# Reshaping an antibody interface on a TfoX family protein

The surface this antibody Fv covers is mostly helical: a strip of hydrophobic side chains bordered by charged ones, with a short loop at one edge and a glutamate on another helix. It belongs to a TfoX family protein from Sphingobacteriaceae.

Target sequence: MKRMYDLQMADRIRELLVDHEDVIEKMMFNGLCFMVDDKMLICVTNDDLLCRIGEASAAEELGKGTCRQMIMRGRASKHFVYVPIEAAAHEKDLKYWVGLCLNFNPQAESSKRNK

Starting Fv: VH: QVQLQESGPGLVAPSQSLSITCTVSGFSLSSYNVNWVRQPPGKGLEWLGMIYSLGTTVYNSALKSRLSISKDNSKSQVFLKMNSLHTDDTARYYCARDEKFNMDYWGQGTTVTVSS VL: DIVLTQSPASLSASVGETVTITCRASGNILFNLAWYQQKQGKSPQLLVYYADMLEDGVPSRFSGSGSGTQYSLKINSLQPDDFGSYYCQHSLPPRTFGGGTKLEIK

The two are predicted to dock like this:
């Protein structure tokens, strides 16, 4: 069966979010996306984490060279970065990236309205 | 070896401004964030704010209108300025290195007394 | 802003005892909780970060746990060097500290 995302990384993120009641998993962005409060938080692909960290954090991390800019239809995203999965191999590093995503999530635009 | 050292005025009058310098060694300010924390005599710790390695700042919400954090990477110095001082601002002031939101190294702190 | 409530505010214990200090957050902070130790007259030192990860050089008799809104620091087999004050901290900006727990020798 063809893998669509890194299963072990997905399990690690699922564990970090276990106490959050409103986590929904969706296939998006060629991977498994974790949705928190109807907003994309983080997505796991085979090679990368797609992290929604907001403009300030994205600029900081891009300036450090720790991630890559997300390009969608020829336009650079200000809020999203790609992080290689091996860069989050250590639990401290995974918690860092998930933490940046969680910090931005209250400000993020919802992908849809839920009732 | 990583070191941070605070230097401040000691005694300041109410309504004046406080300026404290944090001098660092053993690491680059272009690679690490730096926090400011204070502790009034006999009381707990209070986070004042942080400057990111690239220069963005965030502040304690209650104190934001009176605080300014800046730095000079070439001098290895971080600066805290606080305006409109009250006697309640009497405290020991610390700077602390930050790595991925963990304050792993702290200075010894400097005491500032706000009194007429 | 997250408000952290520590308990107890003070605690007396003997060398060799095991103690637990708790920290309750005003909202869900999902592992973004650190613990700092401050010995009398000294600067704070990081003990635990991301709720349960021990800083390098901290003895394994210290452990952090918790999730959501409830967190704990456990100190097994107290040593004389462990007496002092302990602070929890919400580790994402804007940062806040708990009120502290003073651990005194009995």

Binder residues are marked HC (heavy chain) or LC (light chain), and unmarked residues belong to the target. Numbering runs sequentially along each chain and follows no antibody scheme. Each trial modifies the incumbent, the best design so far. All structures and outcomes here are computed predictions, untested by experiment.

## Trial 1: HC N102D and LC L30V/F31Y/N32W

Under HC N102D and LC L30V/F31Y/N32W, the interface is predicted to become far weaker. In the incumbent, LC Leu30 rests against Asp19, His20 and Leu102, while LC Phe31 nestles among Leu16, Lys95, Val98 and Leu102. HC Asn102 and LC Asn32 only graze the target. The variant cannot be placed reliably, and no single change can be blamed.

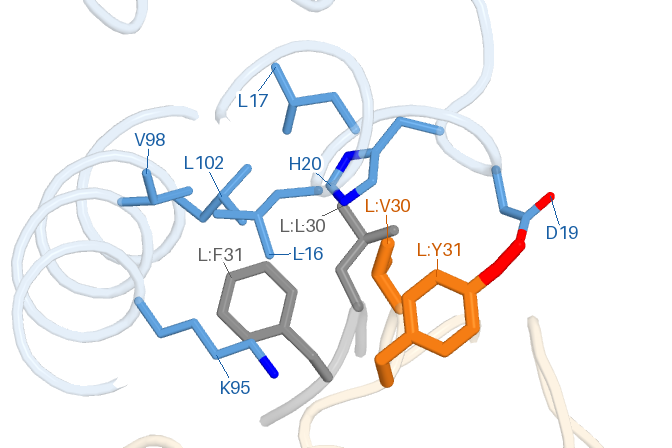
LC F31Y/L30V near target Leu16, His20 and Leu102, with old side chains gray, new ones orange and target residues blue. The close-ups each come from a single predicted structure, whose polar contacts are dashed; the text goes by what most predictions agree on, which may be fewer bonds.

## Trial 2: HC K100I and LC M53L

When HC K100I and LC M53L are introduced, the modelled complex is much weaker, with no dependable binding orientation. HC Lys100, in CDR-H3, normally forms a salt bridge with Asp93 and lies against Tyr96, while LC Met53 contacts Glu91 and Lys92. Isoleucine cannot pair with aspartate, a plausible cause that this trial does not isolate.

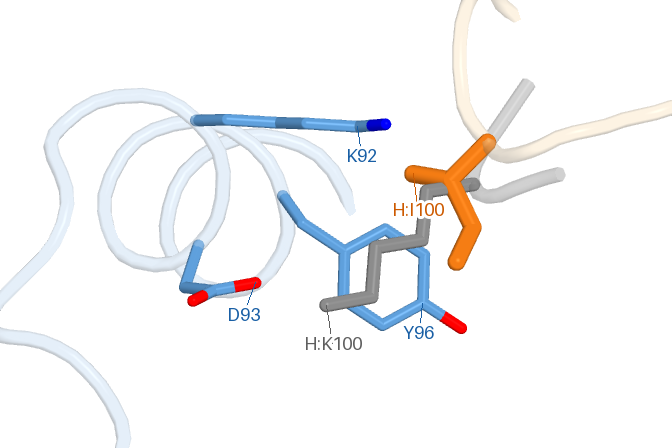
HC K100I, overlaid on the earlier pose, beside target Lys92, Asp93 and Tyr96.

## Trial 3: HC K100N

In the HC K100N variant, predicted binding is far weaker than in the incumbent. Replacing this lysine alone is enough to leave the pose uncertain. Asparagine is polar, but probably too short to reach Asp93 while covering Tyr96.

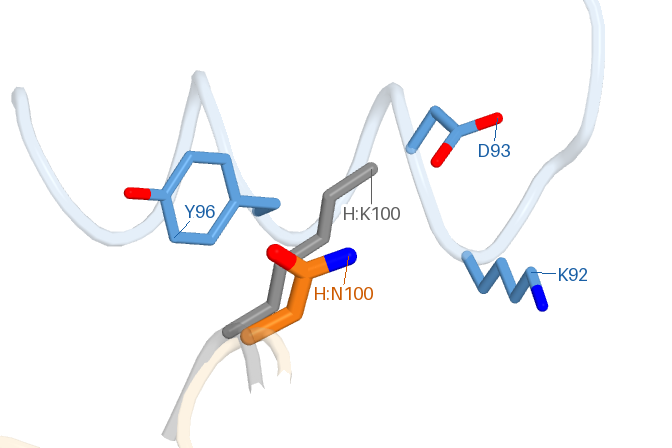
HC K100N beside target Lys92, Asp93 and Tyr96.

## Trial 4: LC Y50R

The computed outcome of LC Y50R is a large loss of engagement. LC Tyr50, in CDR-L2, lies against Lys92 and Lys95 and makes a backbone hydrogen bond to the latter. Arginine yields no trustworthy pose, perhaps because it trades a broad ring for a positive charge beside two lysines.

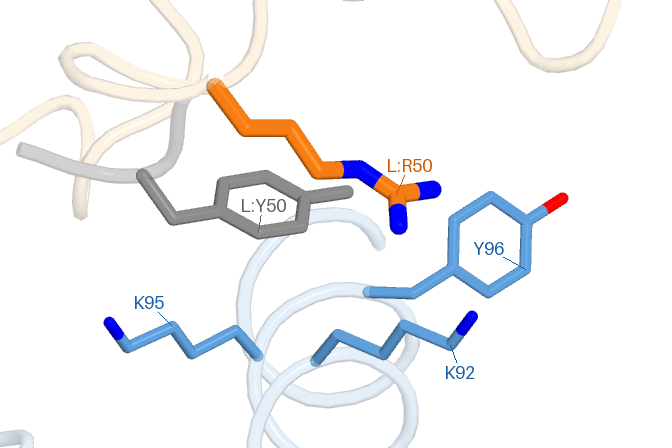
LC Y50R beside target Lys92, Lys95 and Tyr96.

## Trial 5: HC S53N/N102W and LC M53K/P93T

HC S53N/N102W with LC M53K/P93T is predicted to reduce affinity sharply relative to the incumbent. The changes replace the HC Ser53 hydroxyl bonded to Glu60, LC Met53 against Glu91 and Lys92, and two residues that merely brush Lys92 and Asn103. With the variant's placement unresolved, the contacts cannot identify the cause.

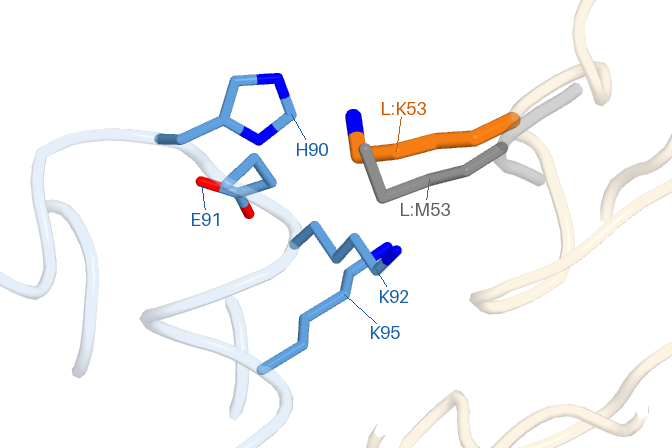
LC M53K, overlaid on the earlier pose, near target Glu91, Lys92 and Lys95.

## Trial 6: LC F31H

Under LC F31H, the interface is expected to become much weaker, and no convincing pose emerges. Histidine keeps a ring at this CDR-L1 position but is smaller and more polar. It likely suits the hydrophobic patch of Leu16, Val98 and Leu102 poorly.

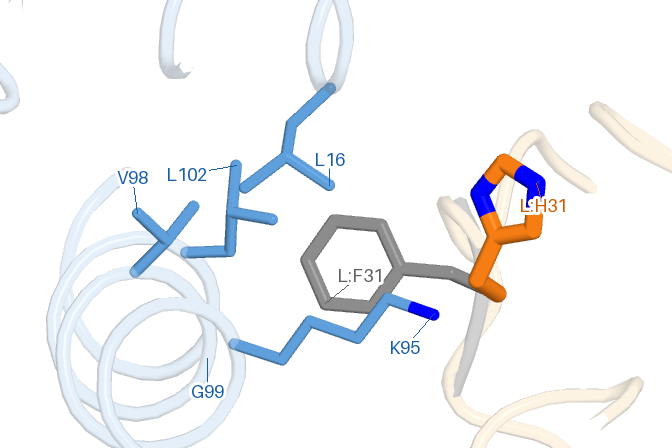
LC F31H among target Leu16, Lys95, Val98 and Leu102.

## Trial 7: HC Y52D/F101G

When HC Y52D/F101G is introduced, the predicted complex is far weaker and its geometry uncertain. HC Tyr52 ordinarily leans on Glu60, and HC Phe101 on Tyr96 and Leu100. Aspartate may repel Glu60, while glycine removes a hydrophobic side chain altogether. Either could contribute.

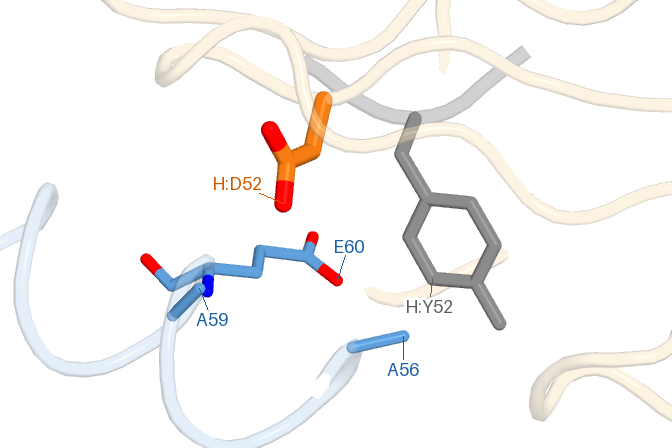
HC Y52D near target Ala56, Ala59 and Glu60.

## Trial 8: LC D52N

In the LC D52N variant, modelled binding is about as strong as in the incumbent, which stays. The salt bridge from CDR-L2 to Lys95 becomes a hydrogen bond, suggesting that a neutral polar partner serves this lysine about as well as a charged one.

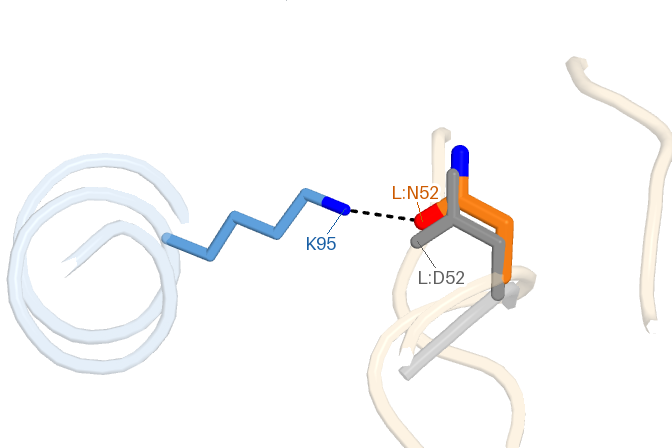
LC D52N beside target Lys95.

## Trial 9: LC L30P

The predicted outcome of LC L30P is improved engagement, making this variant the incumbent. Proline keeps the contact with His20 but gives up Asp19 and Leu102, while neighbouring LC Phe31 gains Gly99. Because proline restricts the backbone, the benefit may come from the shape of CDR-L1.

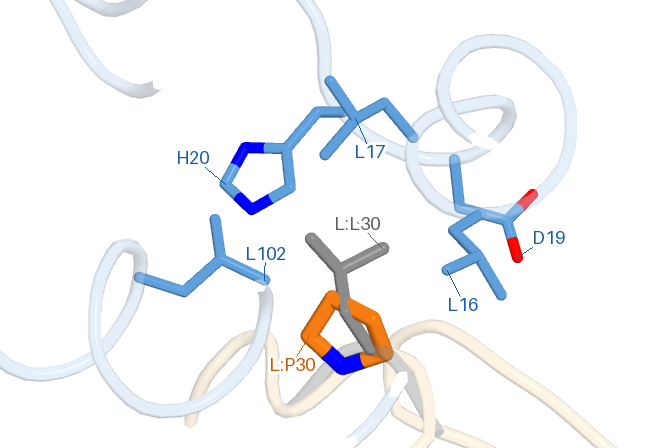
LC L30P near target Asp19, His20 and Leu102.

## Trial 10: HC S53G/F101M and LC P30T/M53L

HC S53G/F101M with LC P30T/M53L is predicted to enhance affinity over the incumbent, and all four changes carry forward. LC Thr30 hydrogen-bonds to His20 and restores contact with Leu102, uses that fit its hydroxyl and methyl groups. LC Leu53 still meets Glu91 and Lys92.

There are losses too. HC Gly53 keeps only the backbone bond to Glu60, and HC Met101 retains Tyr96 but not Leu100. The HC Glu99 salt bridge to Lys92 and the LC Phe31 contact with Gly99 disappear. Meanwhile, HC Leu54 trades Gly63 for Ala59, LC Tyr50 reaches Tyr96, and the LC Gly68 backbone bonds to Asp19. The credit belongs to the combination.

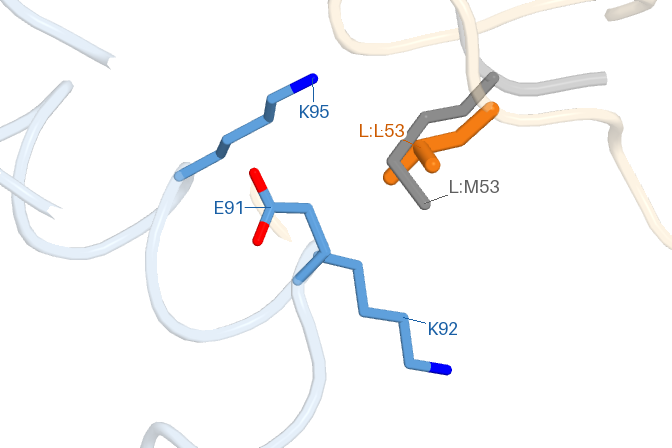
LC M53L beside target Glu91, Lys92 and Lys95.

## Trial 11: HC S30T/Y52M

Under HC S30T/Y52M, the computed interface becomes stronger, giving a new incumbent. HC Thr30, in CDR-H1, skims Glu60, where serine had no lasting contact. HC Met52 lies against Glu60 as tyrosine did, and HC Met101 loses Tyr96. These contacts do not readily explain the gain.

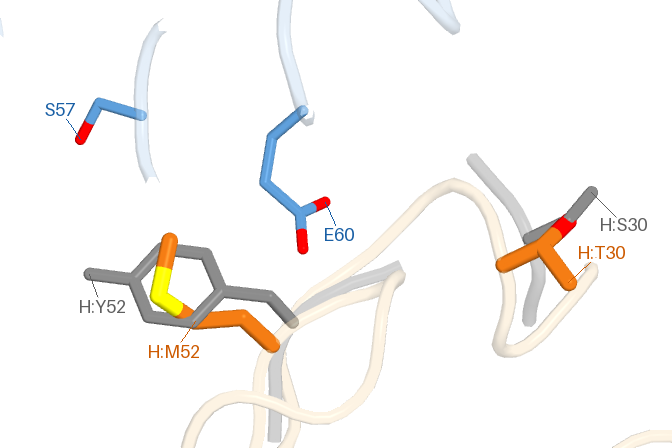
HC Y52M/S30T near target Ser57 and Glu60.

## Trial 12: HC K100Y

When HC K100Y is introduced, the complex is predicted to be about as tight, so the incumbent keeps its lysine. Tyrosine replaces the Asp93 salt bridge with a hydrogen bond and lies along Lys92, Asp93 and Tyr96. Set beside isoleucine and asparagine, this suggests that length and a hydrogen-bond donor at the tip matter more than charge.

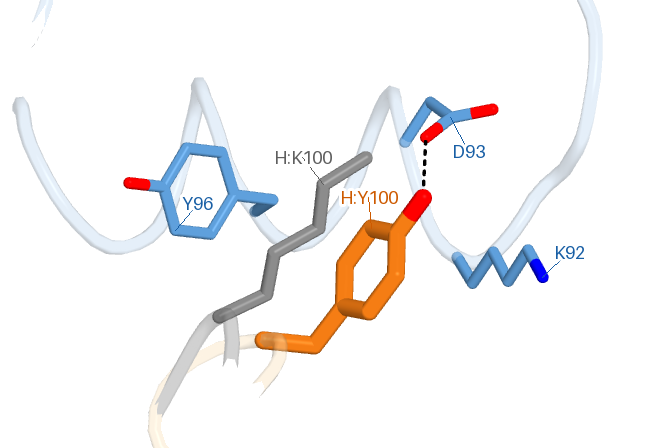
HC K100Y beside target Lys92, Asp93 and Tyr96.

## Trial 13: LC F31G

In the LC F31G variant, expected binding is much weaker than in the incumbent. Glycine maintains none of the ring's contacts with Leu16, Lys95 and Val98. As with histidine, the likely lesson is that this patch needs nonpolar bulk.

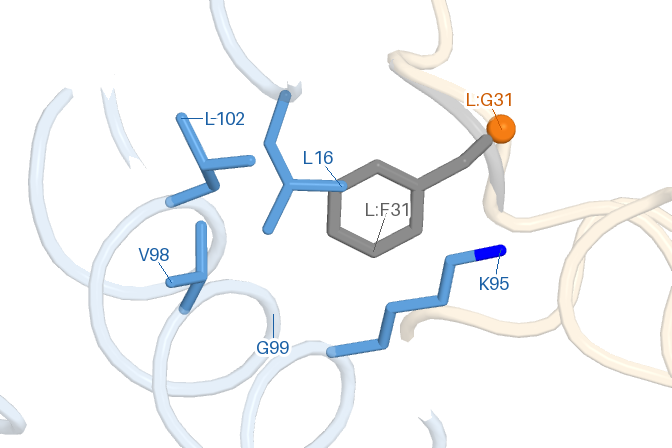
LC F31G among target Leu16, Lys95 and Val98.

## Trial 14: LC N32L

The modelled outcome of LC N32L is better engagement, and the change joins the incumbent. Where asparagine only brushed Gly99 and Leu102, leucine settles against both. HC Met101 also gains Tyr96 and Gly99, while LC Leu92 loses Gly99. Lacking a side chain, Gly99 probably leaves a hollow in the helix surface that a nonpolar group fills well.

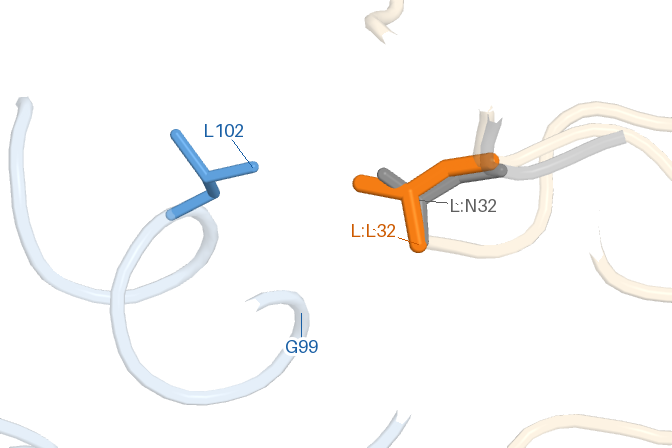
LC N32L beside target Gly99 and Leu102.

## Trial 15: HC G53R and LC Y50S

HC G53R with LC Y50S is predicted to reduce affinity compared with the incumbent. HC Arg53 forms a salt bridge with Glu60 but also approaches the like-charged Lys64. LC Ser50 holds Lys95 while losing Lys92 and Tyr96. Repulsion, lost ring contacts or both may outweigh the new ion pair.

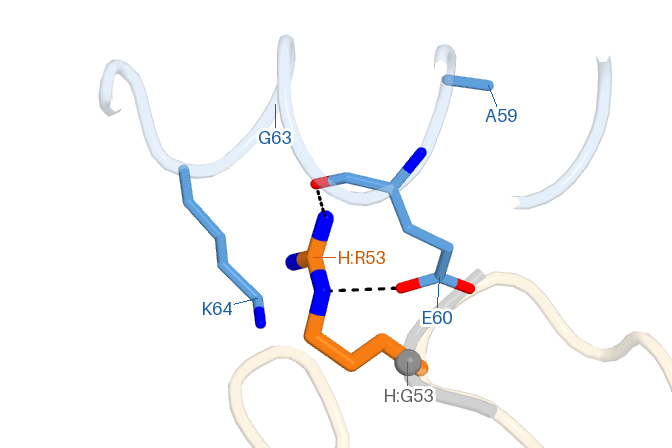
HC G53R near target Glu60 and Lys64.

## Trial 16: HC L54F and LC F31D/Y49H/L92F

Under HC L54F and LC F31D/Y49H/L92F, the predicted interface becomes far weaker. The pose shifts, with HC Phe54 against Glu60 and Gly63, LC His49 against Lys92, and LC Phe92 against Leu100 and Asn103. New HC hydrogen bonds form to Glu60 and Lys64, but CDR-L1 loses its bonds to Asp19 and His20, and LC Asp31 makes no stable contact. Earlier single changes make LC F31D a likely contributor.

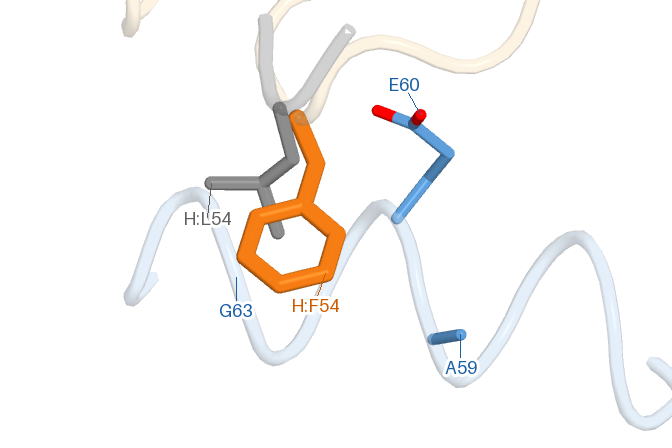
HC L54F near target Ala59, Glu60 and Gly63, with the old binder overlaid on the new pose.

## Trial 17: LC L32A/Y50V

When LC L32A/Y50V is introduced, the modelled complex is weaker, and the incumbent stands. LC Ala32 no longer reaches Gly99 or Leu102, and LC Val50 keeps only Lys95. HC Met101 also loses Leu100. New bonds from HC Thr56 to Glu60 apparently cannot compensate for the smaller side chains.

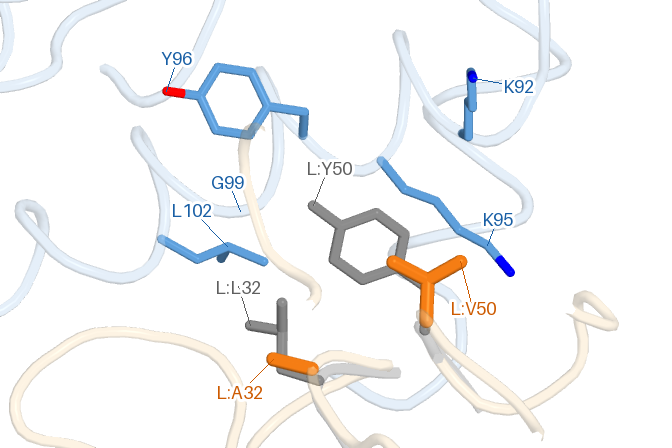
LC Y50V/L32A near target Lys92, Lys95, Tyr96, Gly99 and Leu102.

## The resulting design

The best design comes from trial 14 and is predicted to bind far better than the start, with a confidently modelled interface. It carries HC S30T/Y52M/S53G/F101M and LC L30T/N32L/M53L.

Final Fv: VH: QVQLQESGPGLVAPSQSLSITCTVSGFSLTSYNVNWVRQPPGKGLEWLGMIMGLGTTVYNSALKSRLSISKDNSKSQVFLKMNSLHTDDTARYYCARDEKMNMDYWGQGTTVTVSS VL: DIVLTQSPASLSASVGETVTITCRASGNITFLLAWYQQKQGKSPQLLVYYADLLEDGVPSRFSGSGSGTQYSLKINSLQPDDFGSYYCQHSLPPRTFGGGTKLEIK

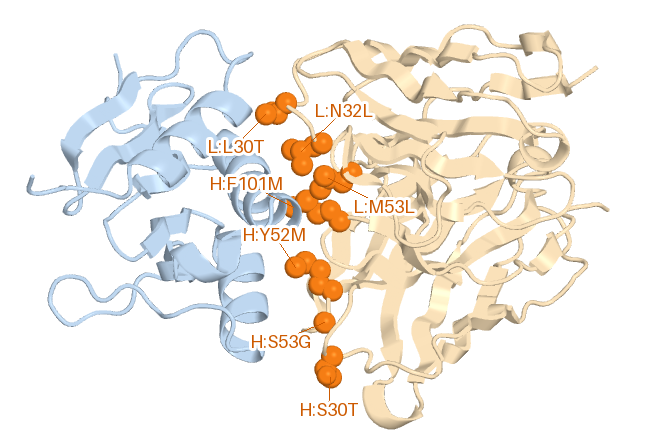
The final complex, with the target pale blue, the binder pale orange and side chains that differ from the start as orange spheres.

## What this target wants from a binder

The predictions favor nonpolar bulk from CDR-L1: phenylalanine at LC 31 against Leu16, Lys95 and Val98, and leucine at LC 32 over Gly99 and Leu102. Along the charged part of that helix, they favor tyrosine at LC 50 and a long hydrogen-bond donor, lysine or tyrosine, at HC 100 for Asp93 and Tyr96. Either aspartate or asparagine at LC 52 serves Lys95.

Threonine at LC 30 near His20, leucine at LC 53, methionine at HC 101, and HC Thr30, Met52 and Gly53 around Glu60 are supported only as parts of combinations.

The predictions argue against small or polar residues at LC 31, short ones at HC 100 and arginine at LC 50. Less directly, they also discourage shrinking LC 32 or LC 50, even when new polar bonds form around Glu60.